Designing an antibody Fv against an anti-sigma factor antagonist

The target is an anti-sigma factor antagonist from Actinomycetes, or possibly one domain of it: MSPLPIGSGTLREVDVPHDADPGDSAGPAAVPHCAVAESQLGDVRVLTVAGTVDVLTAPQLKAAIAAAAGSSPTAIVVDLTAVEFLASTGMGVLVEAHGQLAPAVRLVVVADGPATSRPLKLVGIANIIDLFSTLDEAVADITG

The starting Fv, numbered sequentially along each chain: VH: QVQLQQSGAELVRPGTSVKISCKASGYTLTNNLIGWVKQRPGHGLEWIGDIDLGDGATNYNEKFKGKATLTADTSSSTAYMQLSSLTSEDSAVYFCATPWFEEDYWGQGTTLTVSS VL: DIQMTQSSSSFSVSLGDRTTITCKASEDYLTHYAWFQQKPGNAPRLLISGLYPSQTGVPSRFSGSGSGKDYTLSITSLQTEDVATYYCQQASYTPTTFGGGTKLEIK

Modelled complex:
Amino acid sequence: MSPLPIGSGTLREVDVPHDADPGDSAGPAAVPHCAVAESQLGDVRVLTVAGTVDVLTAPQLKAAIAAAAGSSPTAIVVDLTAVEFLASTGMGVLVEAHGQLAPAVRLVVVADGPATSRPLKLVGIANIIDLFSTLDEAVADITG
Amino acid sequence: QVQLQQSGAELVRPGTSVKISCKASGYTLTNNLIGWVKQRPGHGLEWIGDIDLGDGATNYNEKFKGKATLTADTSSSTAYMQLSSLTSEDSAVYFCATPWFEEDYWGQGTTLTVSS
Amino acid sequence: DIQMTQSSSSFSVSLGDRTTITCKASEDYLTHYAWFQQKPGNAPRLLISGLYPSQTGVPSRFSGSGSGKDYTLSITSLQTEDVATYYCQQASYTPTTFGGGTKLEIK
């Protein structure tokens, strides 16, 4: 399947537009393929992301990070555990946000799956943005 | 100033096994993946697999399952690749490398010659 | 597997000329790709990343672009130190795959 919503290891050759009868014209397009919910734990803002983060939906994540940053939190946690696909545009949003927020606001990511944590490690984003397997681990490291 | 130091060149007989090492030093990596790449003259570069030095998790190219086995020693920050049932097709230069982002780091390469 | 095809295995270029190396992917819109330079006797070295277009330590005469299935590395004003083999790589799909390489030589 598609050029944009492609993550290493999560979209085998099946994702290429790619399969039987469903093809690219199957089913109705749901308007939002990405949901971002903000919550707060003390001085930490948590963004819970679900669905697909691609060229069409990455702006939603970018806007959510900007909104969370508006309160000058100690840190923002982007929780990707419910994300099914993370394209490089979504990864680019994380890199851009890190560059704009550090060191005043720490940006960290929670991811533990082939659609998210492995692409982030493989492409080296985890070299500059701390990656945790669970939200509890991220919060513990921030508040520790 | 990350440095990846690989073990030296190997000359081995067909049907044997060899173990190549890659020691990371000079920088504490926040991303613990070490990848392995095969280069044969005229065949370009092939990704073999990678290993996470933190938890030992591995991912393999299907072509190399059964040929390559990746292991790690966390205490010494060293990745290992064992190649088994060697044939002349395994004669190559093997590199270890970190994930690429702002910068990439590569070992110097280990030349393996399988000769009868 | 995603195939990355570099149609030219080698070609000769005059000093100071502009040249373009191409890489064609078997799938559209690879969002995570790179170009590597390798000089004889050395390991490959990152030149261009589609995700993080860092220019640190890479001369400004190198640039990359990608659209659809077509990915290019451009070198303006070729210098003697640019004699090397160039590889594209995609990391959007597992397994990550390399192009076959394009060797630049000086006329």
């Amino acid at each position: 399947m598609s050029p944009l919503p492609i993550g290493s290891g999560t979209l085998r050759e099946v994702d290429v537009p790619h399969d039987a009868d469903p093809g690219d014209s199957a089913g109705p397009a749901a308007v939002p393929h990405c949901a971002v919910a903000e919550s707060q734990l003390g001085d930490v803002r948590v963004l819970t992301v679900a669905g697909t983060v691609d060229v069409l939906t990455a702006p939603q994540l970018k806007a959510a990070i900007a909104a969370a940053a508006g309160s000058s939190p100690t840190a923002i946690v982007v929780d990707l555990t419910a994300v099914e696909f993370l394209a490089s545009t979504g990864m680019g949003v994380l890199v851009e946000a890190h560059g704009q927020l550090a060191p005043a606001v720490r940006l960290v990511v929670v991811a533990d799956g082939p659609a998210t944590s492995r692409p982030l490690k493989l492409v080296g984003i985890a070299n500059i943005i701390d990656l945790f397997s669970t939200l509890d681990e991220a919060v513990a490291d921030i508040t520790g | 100033q990350v440095q990846l130091q690989q073990s030296g060149a190997e000359l081995v007989r067909p049907g044997t096994s060899v173990k190549i090492s890659c020691k990371a030093s000079g920088y504490t990596l926040t991303n613990n993946l070490i990848g392995w790449v095969k280069q044969r003259p005229g065949h370009g570069l092939e990704w073999i697999g990678d290993i996470d030095l933190g938890d030992g998790a591995t991912n393999y190219n299907e072509k190399f399952k059964g040929k390559a086995t990746l292991t790690a020693d966390t205490s010494s920050s060293t990745a290992y690749m064992q190649l088994s049932s060697l044939t002349s097709e395994d004669s190559a230069v093997y590199f270890c490398a970190t994930p690429w982002f702002e910068e990439d780091y590569w070992g110097q390469g280990t030349t393996l010659t399988v000769s009868s | 597997d995603i195939q990355m095809t570099q149609s030219s295995s080698s070609f000769s270029v005059s000093l100071g000329d502009r040249t373009t190396i191409t890489c064609k992917a078997s799938e559209d819109y690879l969002t995570h790709y790179a170009w590597f330079q390798q000089k004889p006797g050395n390991a490959p070295r990152l030149l261009i990343s589609g995700l993080y277009p860092s220019q640190t330590g890479v001369p400004s005469r190198f640039s990359g672009s990608g659209s659809g299935k077509d990915y290019t590395l451009s070198i303006t004003s070729l210098q003697t130190e640019d004699v090397a083999t160039y590889y594209c790589q995609q990391a959007s799909y597992t397994p990550t795959t390399f192009g076959g390489g394009t060797k630049l030589e000086i006329k």

Nothing here is measured experimentally; all structures and binding effects are computational predictions.

1. Is heavy-chain Trp100Tyr with Phe101Gly an upgrade? Prediction: No, a downgrade. These swaps shrink one CDR-H3 aromatic side chain and remove its neighbor. Neither version settles into a reliable pose, so contacts cannot explain the loss. The starting Fv remains the working design.

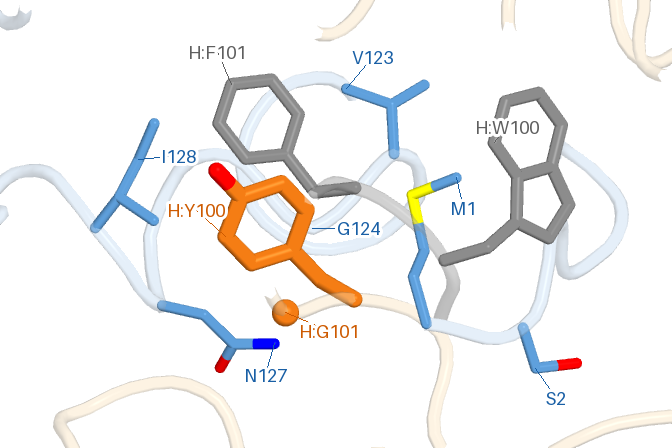
Heavy-chain Trp100Tyr and Phe101Gly near target Val123, Gly124 and Asn127, old binder overlaid on the new pose, with old side chains gray, new ones orange and target residues blue. Dashes in these pictures mark polar contacts in a single prediction; only those that persist from model to model count as bonds in the text.

2. Could light-chain Thr31Tyr with His32Gln cost the binder some grip? Prediction: Yes, the grip loosens. CDR-L1 gains a ring at one position and loses one at the next. Its placement on the target stays uncertain, and both swaps are dropped.

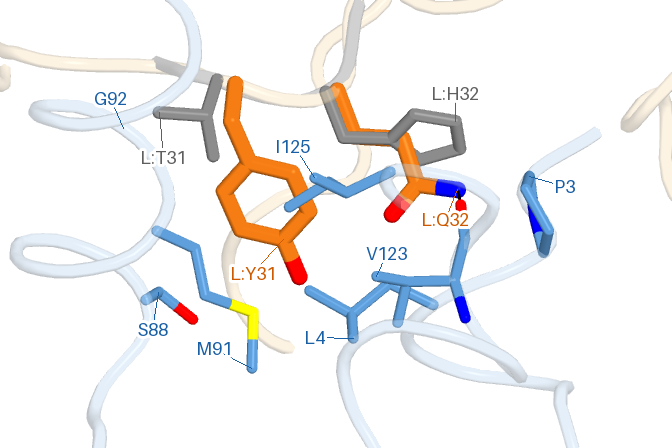
Light-chain Thr31Tyr and His32Gln, overlaid near target Ser88, Met91 and Val123.

3. How does the light-chain Tyr29Ile and Tyr93Lys variant compare with the working design? Prediction: It binds more weakly. Tyrosines in CDR-L1 and CDR-L3 give way to a branched hydrocarbon and a positive charge, with no trustworthy pose to show why that hurts.

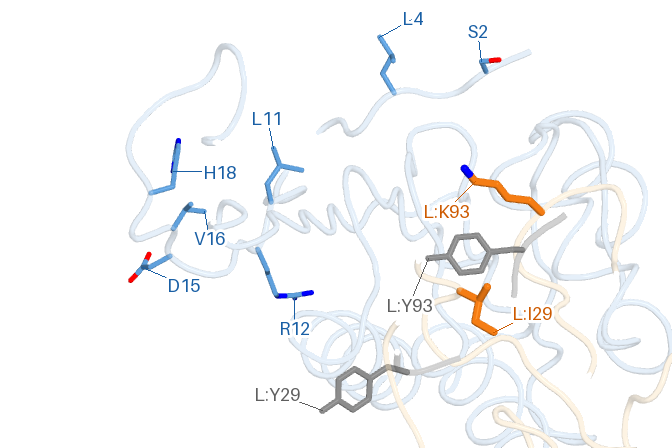
Light-chain Tyr29Ile and Tyr93Lys near target Leu4, Leu11 and Asp15.

4. Are heavy-chain Thr30Ser and Phe101Val, with light-chain Tyr93Lys and Thr94Val, an upgrade? Prediction: No, a downgrade. Both heavy-chain side chains shrink, while CDR-L3 gains a charge and loses two hydroxyls. The docking remains unresolved, and the set is discarded.

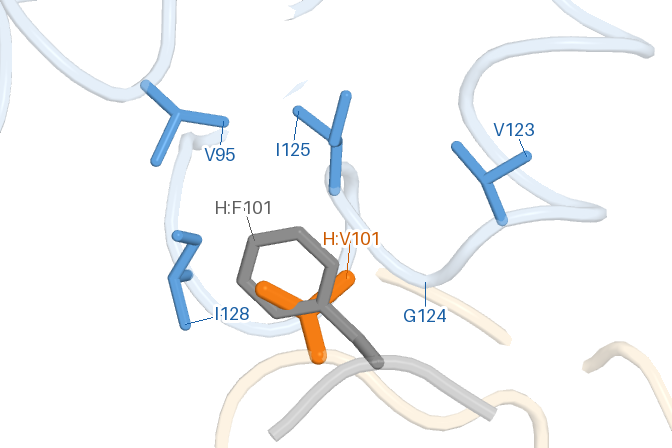
Heavy-chain Phe101Val near target Val95, Ile125 and Ile128.

5. Could heavy-chain Asp50Leu, with light-chain Asp28Glu, Tyr29Phe and Ser92Tyr, weaken the hold? Prediction: Yes, the hold weakens. CDR-H2 loses a negative charge and CDR-L3 gains bulk, alongside two conservative CDR-L1 swaps. No dependable contacts reveal which matters.

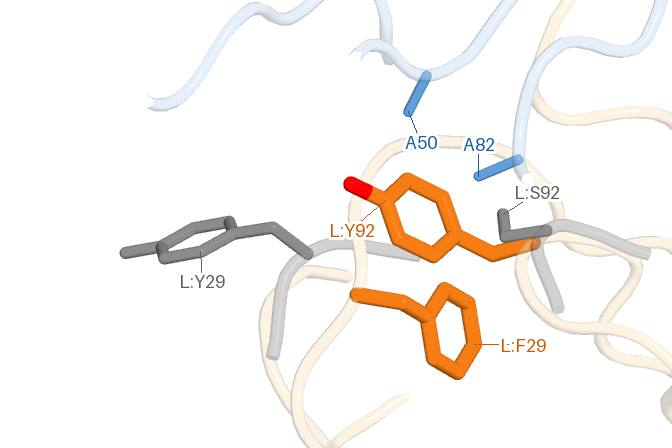
Light-chain Tyr29Phe and Ser92Tyr, overlaid near target Ala50 and Ala82.

6. How does the Fv bind with heavy-chain Asn31Gln and Leu33Ile plus light-chain Tyr29His and Thr94Leu? Prediction: More weakly than the working design. The CDR-H1 swaps mostly alter shape, and the light-chain swaps alter polarity too. The pose is still undefined, so the cause is unclear.

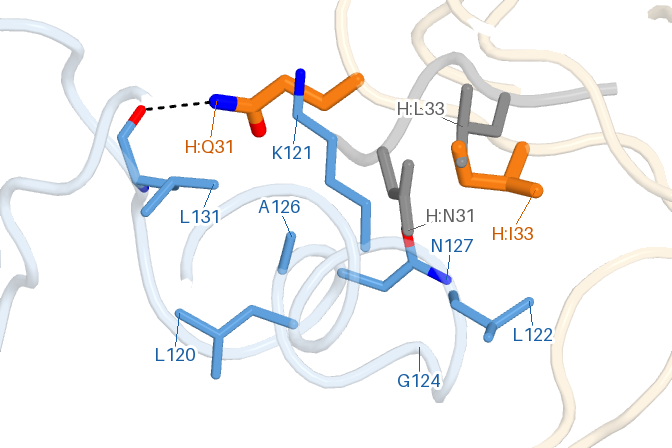
Heavy-chain Asn31Gln and Leu33Ile near target Lys121, Leu122 and Leu131.

7. Are heavy-chain Leu29Ser and Asn31His, with light-chain Tyr52Phe and Thr94Asn, an upgrade? Prediction: Yes, an upgrade. A credible pose now emerges. In CDR-H1, Ser29 hydrogen-bonds to the backbone of target Asn127, while His31 rests against target Lys121 and Leu131 and bonds to the latter's backbone. Light-chain Phe52 meets target Val95, and light-chain Asn94 hydrogen-bonds to target Arg118. Matching polar groups probably help fix the orientation, though no single swap can be credited. This becomes the working design.

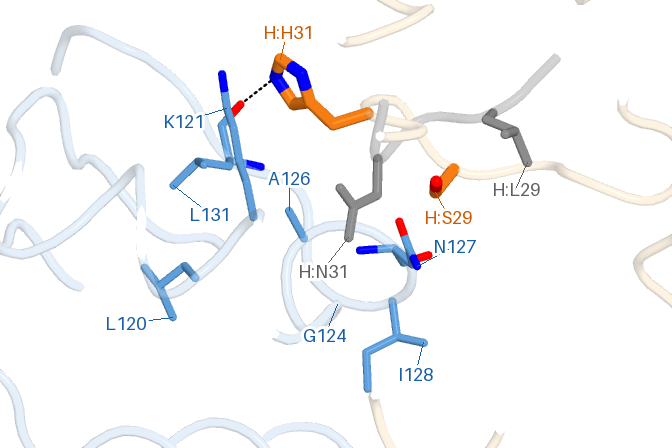
Heavy-chain Leu29Ser and Asn31His near target Lys121, Asn127 and Leu131.

8. Could heavy-chain Trp100Tyr with light-chain Ala91Ser cost some grip? Prediction: No, the grip tightens. The binder shifts, and the heavy-chain ring moves from target Val123 to Asn127, a plausible neighbor for the more polar tyrosine. Light-chain Ser91 only grazes target Leu122, which alanine pressed against, and light-chain Asn94 loses its bond to target Arg118. The contacts do not fully explain the gain. Both swaps carry forward.

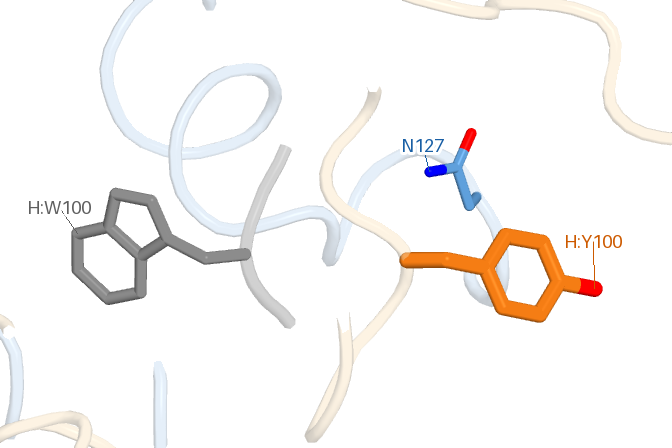
Heavy-chain Trp100Tyr, overlaid beside target Asn127.

9. How does heavy-chain Phe101Gly with light-chain Leu30Gly compare with the working design? Prediction: It binds more weakly. Heavy-chain Phe101 lies against target Val95 and Ile128, whereas glycine just brushes target Val123 and Gly124. Light-chain position 30 goes from no stable contact to skimming target Ser88. The pose moves, and heavy-chain Ser29 lets go of target Asn127. Losing the ring from a hydrophobic patch is a likely cause, and both swaps are dropped.

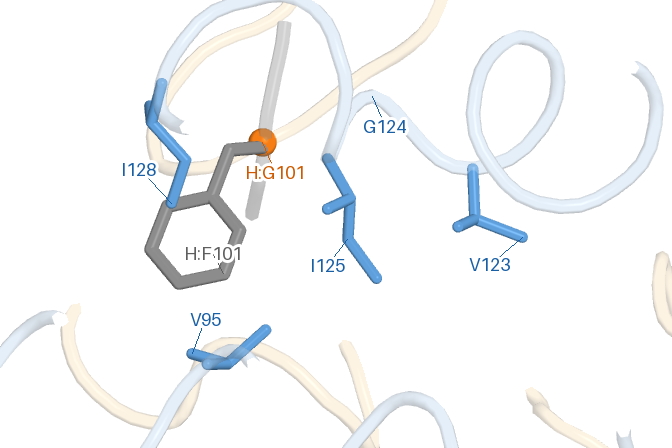
Heavy-chain Phe101Gly near target Val95, Gly124 and Ile128.

10. Is heavy-chain Asn32Ile with light-chain Leu51Tyr an upgrade? Prediction: Yes, an upgrade. Heavy-chain position 32 hardly reaches target Asn127 either way. In CDR-L2, as the pose adjusts, Tyr51 keeps leucine's contacts with target Ser88 and Met91, trades target Val123 for Ile125, and hydrogen-bonds to the backbone of target Gly92. A ring with a polar tip may suit this mixed surface. The pair joins the working design.

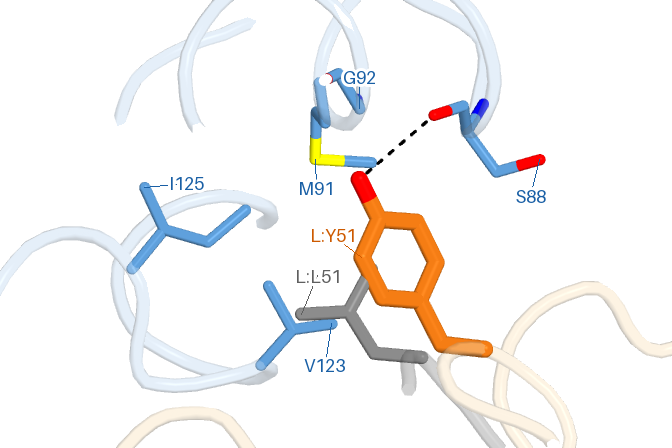
Light-chain Leu51Tyr near target Ser88, Met91, Gly92 and Ile125.

11. Could heavy-chain Ser29Thr and Tyr100Leu, with light-chain His32Asp, loosen the grip? Prediction: Yes, it loosens. Heavy-chain Thr29 adds contact with target Ile128 and a bond to the backbone of target Ala126, and heavy-chain Leu100 still meets target Asn127. But light-chain Asp32 loses histidine's contact with target Val123, a poor partner for a charge. Heavy-chain Phe101 also loses a backbone bond to target Gly124 in the altered pose. These losses may outweigh the gains, and nothing is kept.

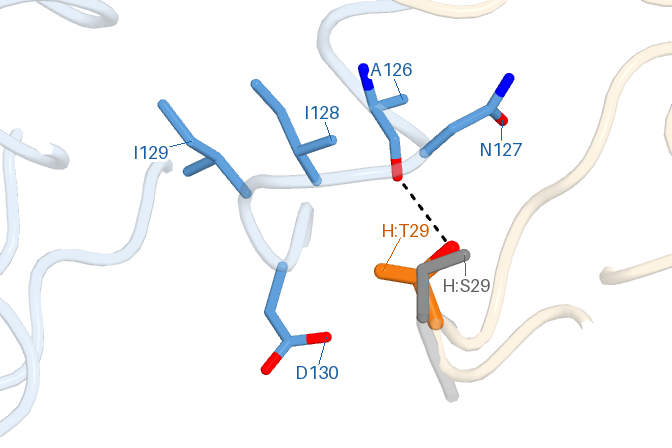
Heavy-chain Ser29Thr near target Ala126, Asn127 and Ile128.

12. How does light-chain Pro95Thr compare with the working design? Prediction: It binds more tightly. Proline makes no lasting contact and threonine only grazes target Arg118, so the effect is probably indirect, perhaps through a more flexible CDR-L3. As the Fv resettles, heavy-chain His31 gains a backbone bond to target Asn127, and heavy-chain Phe101 nestles against target Gly124 and Ile125, although CDR-H3 gives up backbone bonds to target Gly124 and Asn127. The swap stays.

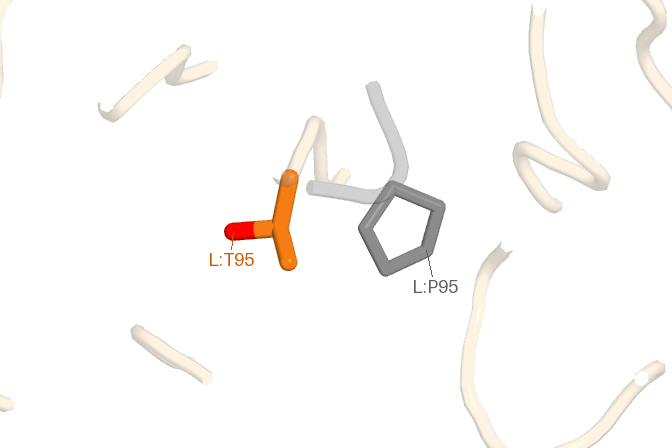
Light-chain Pro95Thr, with no target residue close enough to draw.

13. Is heavy-chain Asp52Trp, with light-chain Thr31Phe and Thr96Trp, an upgrade? Prediction: No, a downgrade. Light-chain Phe31 leaves target Pro119 for Val14, Ser88, Met91 and Val123, and light-chain Trp96 sits more fully against target Leu122. Heavy-chain Trp52 touches target Lys121 and Ala126 but cannot form aspartate's salt bridge to the lysine. The shifted CDR-H1 also exchanges bonds to target Asn127 and Leu131 for bonds to Asp130. Extra bulk apparently fails to repay the lost polar contacts, and the set is discarded.

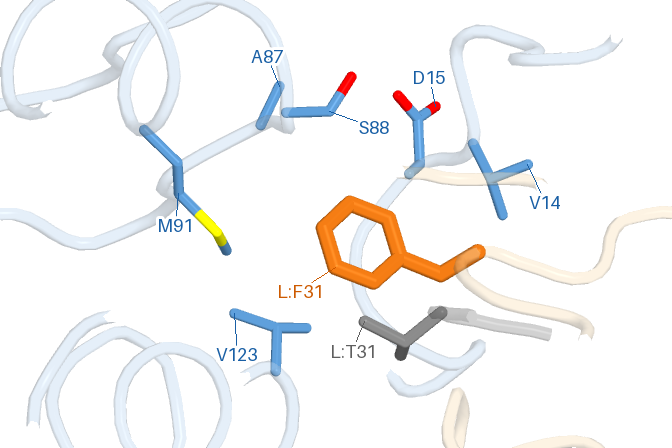
Light-chain Thr31Phe, overlaid near target Val14, Ser88, Met91 and Val123.

14. Could heavy-chain Asp55Ser cost some grip? Prediction: Yes, the grip loosens sharply. This CDR-H2 aspartate forms a salt bridge with target Lys121, while the neutral serine holds nothing steadily. The pose shifts, heavy-chain Asp52 no longer lies against the lysine, and regained CDR-H3 backbone bonds do not compensate. With only one swap involved, this is good evidence that the charge matters. Asp55 stays.

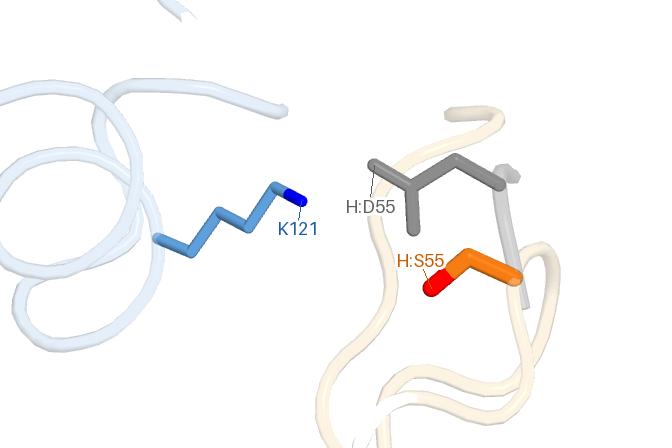
Heavy-chain Asp55Ser beside target Lys121.

15. How does heavy-chain His31Asn, with light-chain Tyr51Leu, Tyr93Lys and Thr96Trp, compare with the working design? Prediction: It binds far more weakly. In a changed pose, heavy-chain Asn31 keeps the bond to the backbone of target Leu131 but loses histidine's packing on target Lys121 and Leu131 and its backbone bond to Asn127. Light-chain Leu51 loses target Met91, and light-chain Lys93 gives up tyrosine's contacts with target Phe85 and Arg118. Light-chain Trp96 again meets target Leu122. Removing three rings together may strip away too much contact, and all four swaps are dropped.

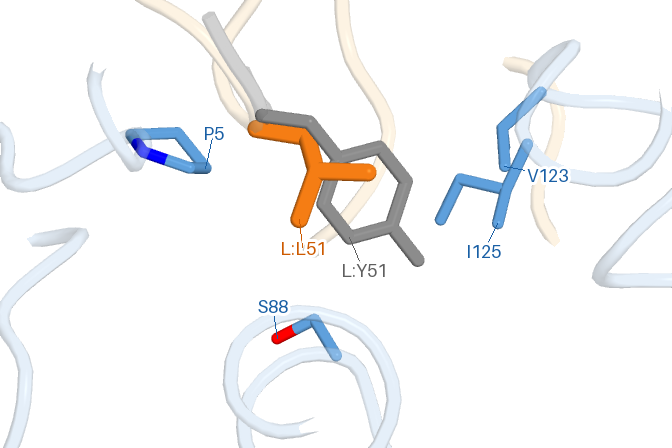
Light-chain Tyr51Leu, overlaid near target Ser88, Val123 and Ile125.

16. Are heavy-chain Asp50Gly, Tyr100Asp and Phe101Leu, with light-chain Tyr51Phe, an upgrade? Prediction: No, a large downgrade. On the heavy chain, Gly50 forfeits a salt bridge to target Arg118, Asp100 only skims target Asn127 and its neighbors, and Leu101 retains just target Ile125 from phenylalanine's broad patch. Light-chain Phe51 still packs, trading target Ser88 for Gly92 and Ile125, but the displaced CDR-H1 loses bonds to target Asn127. Lost charge pairing and aromatic contact probably both contribute. The working design is unchanged.

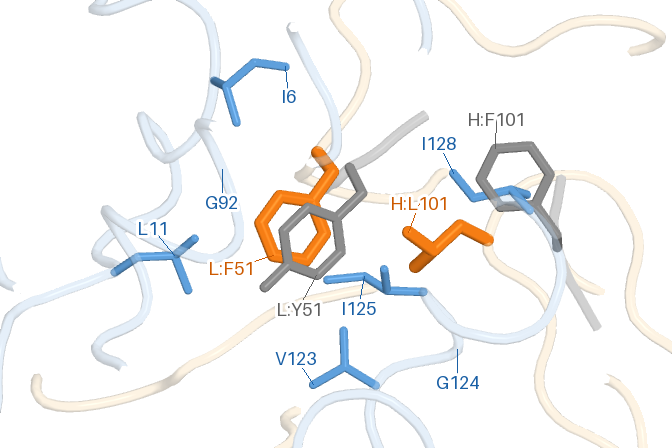
Heavy-chain Phe101Leu and light-chain Tyr51Phe, overlaid near target Gly92, Val123 and Ile125.

17. Could heavy-chain Thr30Lys, with light-chain Tyr93Arg and Thr96Trp, weaken the hold? Prediction: No, the hold tightens. Heavy-chain Lys30 newly brushes target Asp130, Leu131 and Phe132, while light-chain Arg93 abandons tyrosine's contacts with target Phe85 and Arg118. Light-chain Trp96 packs against target Leu122, which threonine scarcely reached. With the pose adjusted, light-chain Asn94 takes up Arg118 and heavy-chain Pro99 makes a backbone bond to target Gly124. Tryptophan suits a leucine neighbor, but it also appears in weaker steps 13 and 15, so its benefit is unproven. All three swaps carry forward.

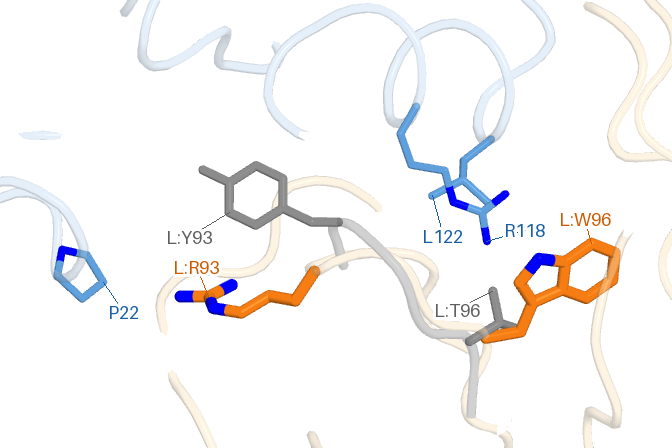
Light-chain Tyr93Arg and Thr96Trp near target Arg118 and Leu122.

The best design combines steps 7, 8, 10, 12 and 17. It has a confidently modelled interface and is predicted to bind far better than the start: VH: QVQLQQSGAELVRPGTSVKISCKASGYTSKHILIGWVKQRPGHGLEWIGDIDLGDGATNYNEKFKGKATLTADTSSSTAYMQLSSLTSEDSAVYFCATPYFEEDYWGQGTTLTVSS VL: DIQMTQSSSSFSVSLGDRTTITCKASEDYLTHYAWFQQKPGNAPRLLISGYFPSQTGVPSRFSGSGSGKDYTLSITSLQTEDVATYYCQQSSRNTWTFGGGTKLEIK

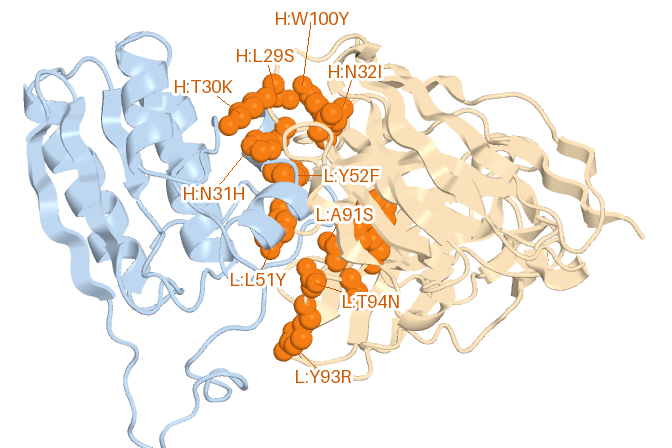
The whole final complex, with the target pale blue, the binder pale orange and side chains that differ from the start as orange spheres.

What does this target want from a binder? The predictions favor acidic side chains facing its basic ones: heavy-chain Asp52 and Asp55 at target Lys121, and heavy-chain Asp50 at target Arg118, which light-chain Asn94 also holds. Asp55 has the most direct support.

They also favor rings on the hydrophobic surface: heavy-chain Phe101 at target Val95, Ile125 and Ile128, light-chain Tyr51 and His32 at target Val123, and possibly light-chain Trp96 beside heavy-chain Leu33 at target Leu122. Around target Asn127 and Leu131, they favor hydrogen bonds from heavy-chain Ser29 and His31, with heavy-chain Tyr100 packed alongside. At light-chain position 95, threonine is preferred to proline.

The predictions argue against neutralizing the CDR-H2 aspartates, shrinking heavy-chain Phe101, or putting a charge beside target Val123, though most of these lessons come from grouped swaps and remain inferences.